# Reading a minibinder interface on a PRC-barrel protein

A histidine on a loop, flanked by a leucine, marks this site on a PRC-barrel domain-containing protein from Methanobacteriaceae. The binder is a helical minibinder of 68 residues. All structures and binding effects described here are computed, and none is measured.

Target: MNAKKIKGMKVLDNNGIQIGKVSDLGIECEQFKIRNILISTGGIFSKKYFTVNIEEIDKIDSNMYLKSSKEEQNIAVPLEELKVSSPEGYFFKNFQNRIVKTNEEPLLGLIKDIVFNLKDDLAFDVVIEKLHGGPLGKPSFTASLEDFSNVDILMTLKLDKNEIKKRLKLSKHKMF

Starting binder: SEELIAAIDLAFDKKDKDKKYVKDPEFAQELYNTLAKAVNDGKAATADDLRELAKKSLREYLARKRRQ

That histidine is target H132, and the binder's first helix lies against it and L131. The third helix covers target I99, K101, P106 and L107. The following loop and the start of the fourth helix form backbone hydrogen bonds with the target strand at I99 and N97. Each variant is built on the running best, initially the starting binder, and its substitutions carry forward only where stated.

## The target strand and the histidine loop

Binder V39 rests against target I99, K101 and L107, while binder T46 grazes the strand. Is the V39K, T46Q variant an improvement on the running best?

Prediction: No, a large step backward. The binder cannot be placed reliably. A long, charged lysine may fit poorly between hydrophobic residues and the target's own K101, though T46Q could contribute.

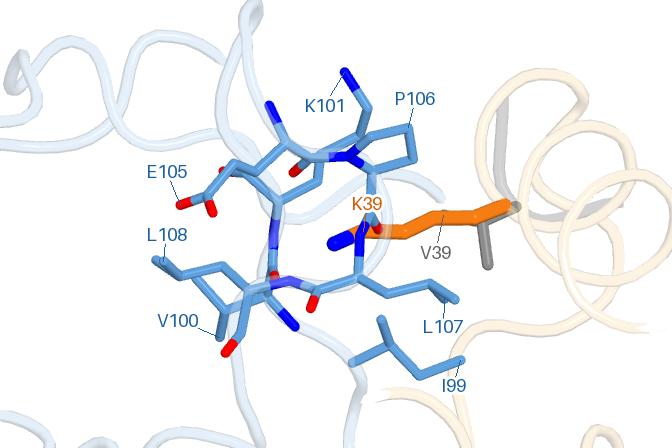
V39K is overlaid on the earlier pose near target I99, K101 and L107, with the old side chain gray, the new one orange and target residues blue. These views use one predicted model apiece and draw its polar contacts as dashes; the text follows the consensus of the predictions, so the two can differ.

Binder E3 sits near the like-charged target E105, and binder I5 touches target H132. Are E3G and I5L together neutral for binding?

Prediction: No, they are beneficial, and both carry forward. L5 keeps the histidine contact. Binder E2 gains a salt bridge to target K130, Y32 gains a hydrogen bond to target E105, and V39 trades target L107 for P106. Relief of charge repulsion is a plausible cause, but neither substitution is tested alone.

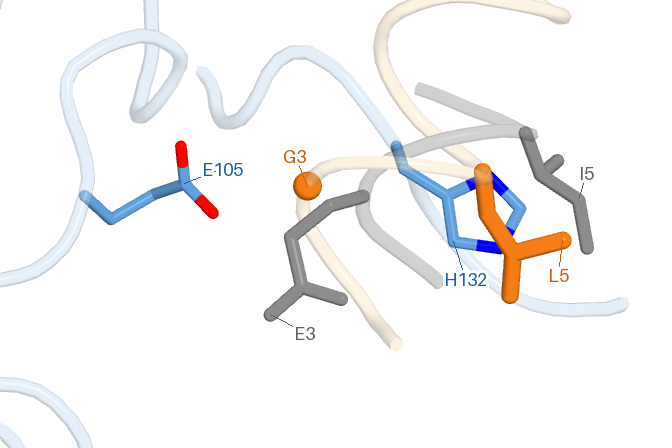
E3G and I5L appear with target E105 and H132.

## The fourth helix and the loop before it

Binder S57 and L62, in the fourth helix, make no lasting target contact. How should the S57T, L62K variant rank against the running best?

Prediction: Above it, so both substitutions stay. The new residues also lack steady contact, leaving the gain unexplained by the interface.

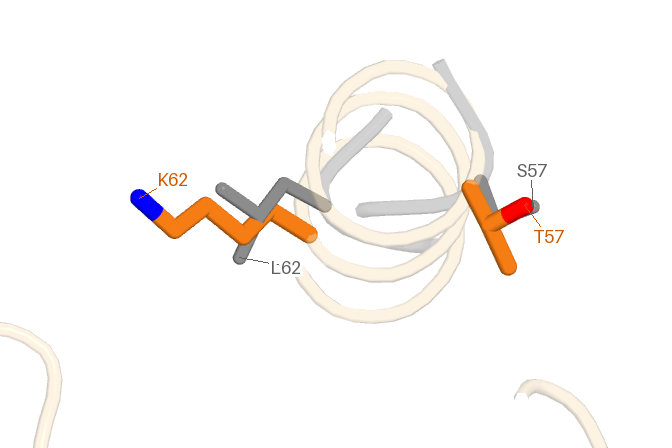
S57T and L62K are shown with no target residue near enough to draw.

Binder A7, in the first helix, brushes target L107. In the binder's loop, G42 skims target I153 and L154, and A45 pairs its backbone with target I99. Is the A7M, G42L, A45Y variant an improvement or a regression?

Prediction: A severe regression, with no dependable bound structure. All three positions grow, so crowding is possible, as is strain from losing a flexible loop glycine.

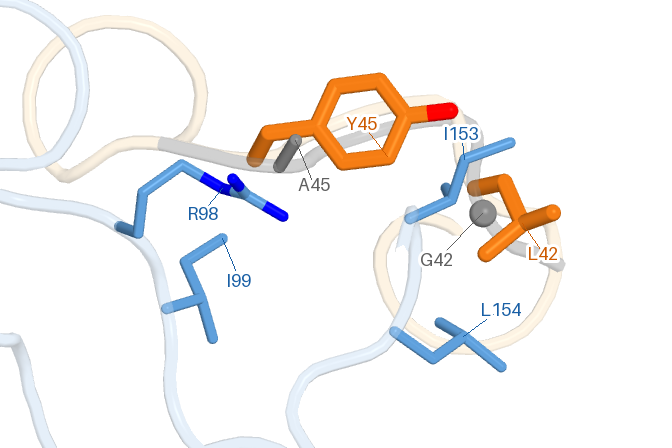
A45Y and G42L are overlaid on the earlier pose beside target R98, I99, I153 and L154.

Binder L5 leans on target H132, and binder T46 lightly meets target N97, R98 and I99. Do L5T and T46S impair binding?

Prediction: Yes, modelled binding is impaired. The same contacts persist, so they offer no clear explanation. Threonine may simply cover the histidine less well than leucine.

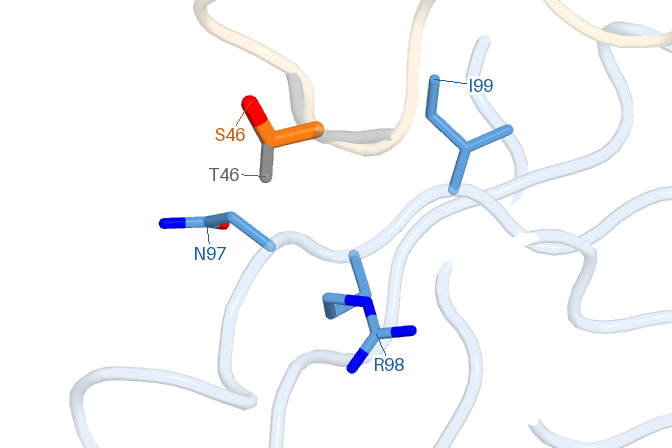
T46S appears beside target N97, R98 and I99.

## The third helix and its neighbours

Binder Y32 lies against target E105 and L107, hydrogen bonding to the glutamate. Binder V39 now touches target I99, K101 and P106. Is the Y32I, V39M variant worth pursuing?

Prediction: No, it is expected to bind far worse, and its placement is uncertain. Isoleucine cannot supply tyrosine's side-chain hydrogen bond, and methionine may be too long for the valine's space.

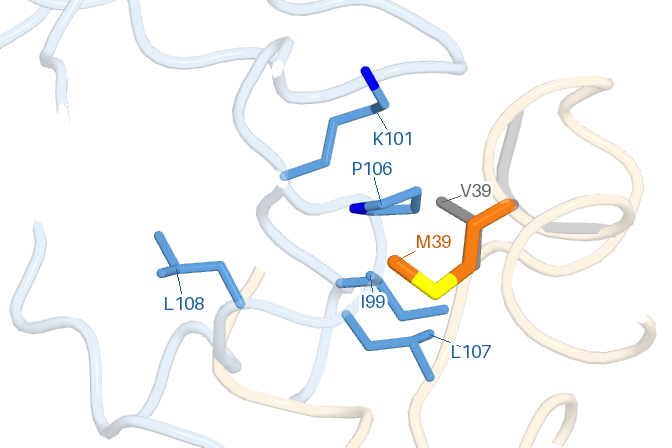
V39M is overlaid on the earlier pose among target I99, K101 and P106.

Binder L10, in the first helix, contacts target L131, while V39 sits among target I99, K101 and P106. Does the L10I, V39H variant improve on the running best?

Prediction: No, it falls far behind, and no trustworthy pose emerges. Lysine, methionine and histidine at position 39 all accompany large losses. This suggests a need for something compact, although each comes with another substitution.

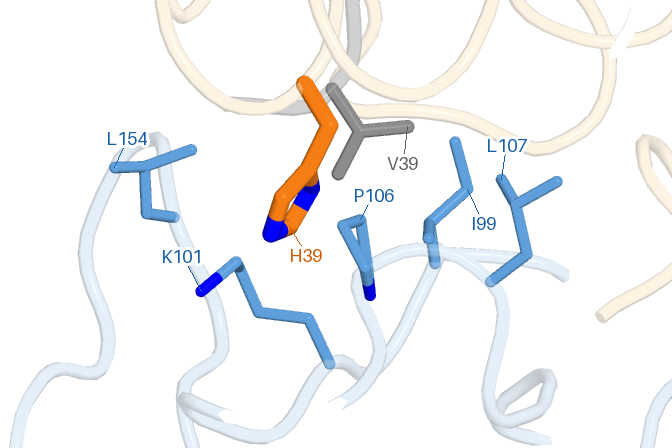
V39H is overlaid on the earlier pose near target I99, K101, P106 and L107.

Binder Y32 and L35 both cover target L107, with Y32 also bonding to target E105. Binder A47 touches target L110 and pairs its backbone with N97. Is the combination of Y32I, L35D and A47Q neutral?

Prediction: No, it is strongly detrimental, leaving no reliable contacts to inspect. Burying aspartate's charge against a leucine is probably costly, but the other substitutions may share the blame.

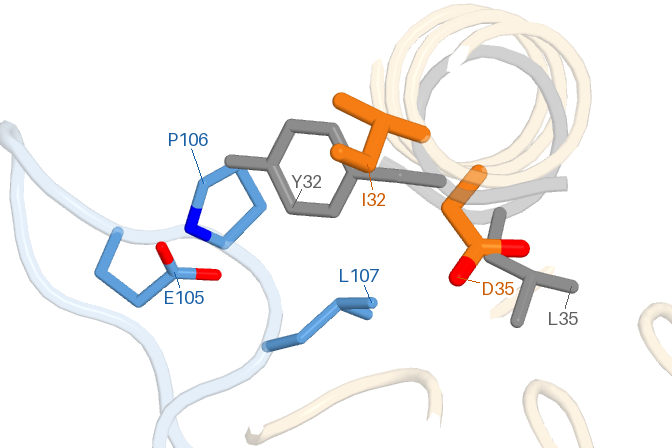
Y32I and L35D are overlaid on the earlier pose beside target E105, P106 and L107.

## The first helix and the strand pairing

Binder L5 and A6 sit against target H132 and L131, respectively. Where should the L5E, A6R variant rank against the running best?

Prediction: Far below it. R6 reaches both target residues, but E5 has no steady contact, and binder Y32 loses its packing against target E105. Charged side chains seem a poor exchange for nonpolar ones here.

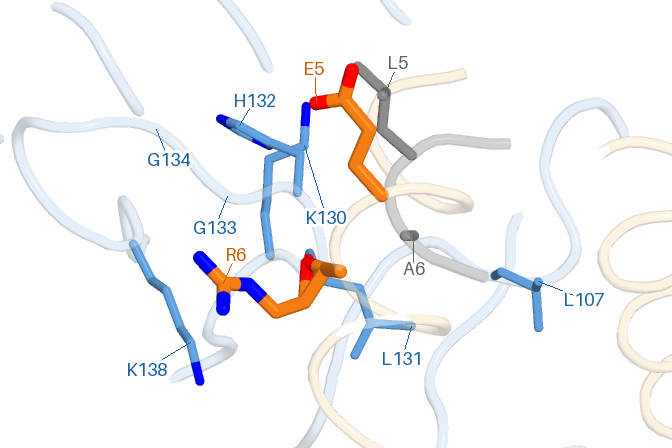
A6R and L5E appear with target L107, K130, L131 and H132.

Binder A6 meets target L131, and A45 pairs with target I99. Binder N40, in the third helix, hydrogen bonds to target K101 and touches P106. Is the A6I, N40E, A45V variant an improvement or a regression?

Prediction: A large regression. I6 adds target L107, E40 forms a salt bridge with target K101, and V45 adds target R98 while keeping its backbone bond. Binder Y32 again loses packing against target E105. These contacts do not explain so large a drop, though added bulk might strain the fit.

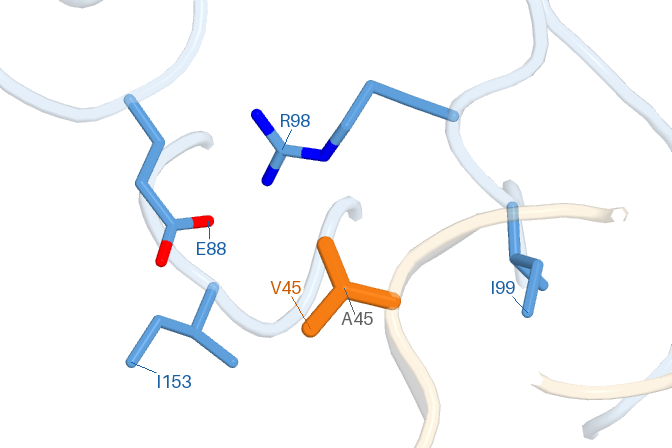
A45V appears with target E88, R98, I99 and I153.

Binder A44, in the loop, grazes target I99. In the fourth helix, A47 meets target N97 and L110, and L50 covers target I99 and L107. Do A44I, A47Y and L50Q impair binding?

Prediction: Yes, computed binding suffers greatly, and the pose is unresolved. Tyrosine may overfill the space by the strand, while glutamine puts a polar group against hydrophobic side chains.

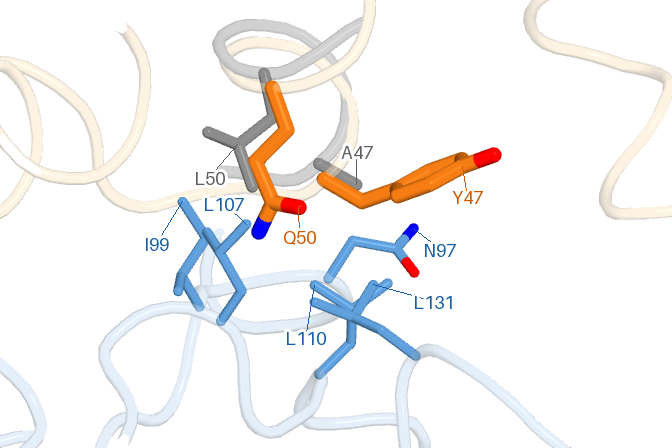
A47Y and L50Q are overlaid on the earlier pose near target N97, I99, L107 and L110.

Binder A45 bonds to the backbone of target I99, while binder L50 nestles against that residue and L107. Is the A45V, L50Y variant worth pursuing?

Prediction: No, its expected binding is much weaker, with no credible placement. Both substitutions add bulk around target I99, which could hold the backbones apart.

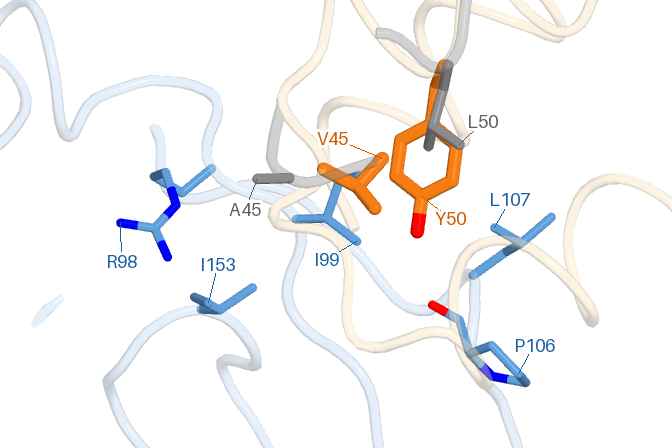
L50Y and A45V are overlaid on the earlier pose beside target R98, I99 and L107.

## Around the target's loops

Binder E2 forms a salt bridge with target K130, and L10 touches target L131. Binder V22, in the second helix, has no lasting target contact. Is the E2Y, L10I, V22S variant an improvement on the running best?

Prediction: Yes, an improvement, and all three substitutions carry forward. Y2 lies against target E105, L108, K130 and H132 and hydrogen bonds to the backbone of L108, L131 and H132. Binder D9 gains packing against the histidine, I10 keeps target L131, and S22 makes no steady contact. Tyrosine's ring and hydroxyl plausibly outweigh the lost salt bridge, though no variant isolates them.

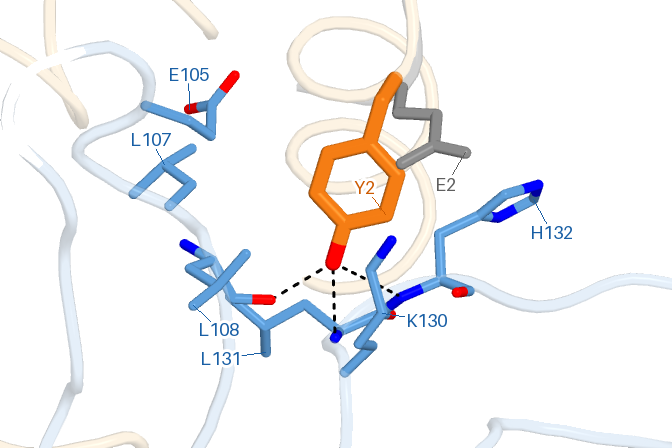
E2Y appears among target E105, L108, K130, L131 and H132.

Binder L5 and A6 contact target H132 and L131, and A7 brushes target L107. Is the combination of L5H, A6D and A7E neutral?

Prediction: No, it is highly detrimental, and the binder has no convincing pose. The new carboxylates would face leucines, which probably cannot compensate them for shedding water.

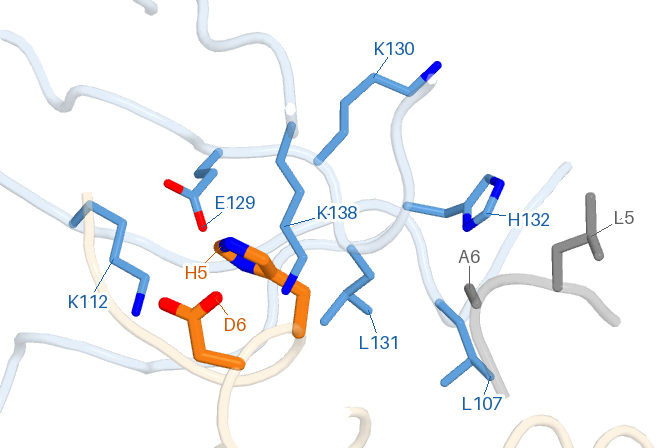
L5H and A6D are overlaid on the earlier pose near target L107, L131 and H132.

Binder Y2 links target E105 and L108 with the histidine loop, while binder T46 skims the strand. How should the Y2Q, T46E variant rank against the running best?

Prediction: Far below it, with no dependable pose. Glutamine can hydrogen bond but lacks tyrosine's broad ring, which may matter here. The effect of T46E cannot be separated.

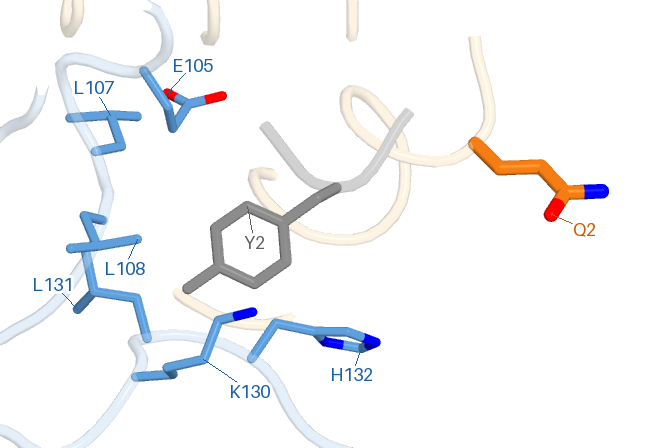
Y2Q is overlaid on the earlier pose among target E105, L108, K130 and H132.

Binder A36, in the third helix, rests on target P106, and A45 makes backbone hydrogen bonds with target R98 and I99. Do A36I and A45W impair binding?

Prediction: Yes, modelled binding is badly impaired. The binder shifts, leaving I36 just grazing target L107 and W45 without steady contact. Binder A6 loses target L131, and Y32 loses target E105. The larger side chains probably do not fit where the alanines sit.

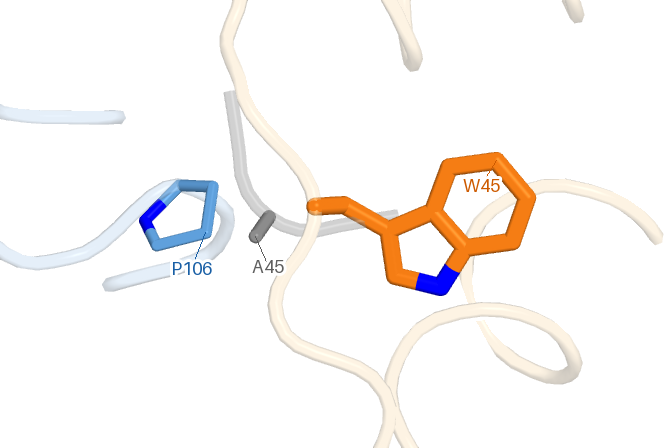
A45W is shown with target P106, the old binder overlaid on the new pose.

## What this surface asks of a binder

The best design overall carries E2Y, E3G, I5L, L10I, V22S, S57T and L62K. It is predicted to bind far better than the start, with a confidently modelled interface.

Final binder: SYGLLAAIDIAFDKKDKDKKYSKDPEFAQELYNTLAKAVNDGKAATADDLRELAKKTLREYKARKRRQ

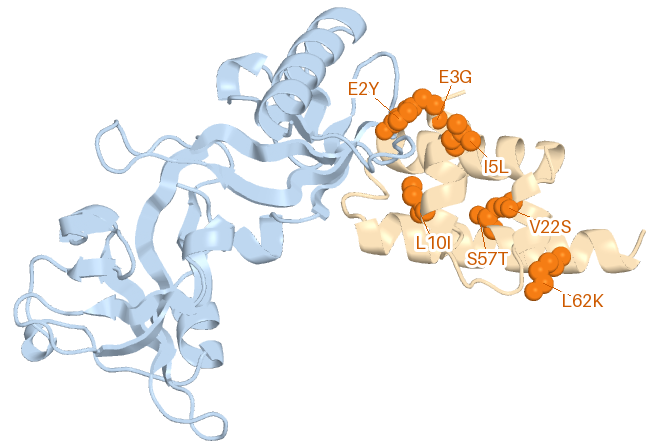
The final complex shows the target in pale blue and the binder in pale orange, with side chains that differ from the start as orange spheres.

In the binder's first helix, the predictions favor tyrosine at position 2, reaching the backbone around target H132, with L5 and D9 against the histidine. They favor a small A6 and an aliphatic residue at position 10 against target L131, and no acid at position 3 near target E105.

Across the rest of the site, they favor binder Y32 bonding to target E105 and joining L35 and L50 over target L107. Compact binder residues A36 and V39 suit target P106, while N40 supplies a hydrogen bond to target K101. Alanines at binder positions 45 and 47 appear to let the backbone pair with the target strand.

The predictions disfavor variants that add bulk at binder positions 6, 36, 39, 45 or 47, or put charge against the target's leucines, and extra contacts alone do not ensure a better result. Because every variant combines substitutions, these preferences for single positions remain inferences.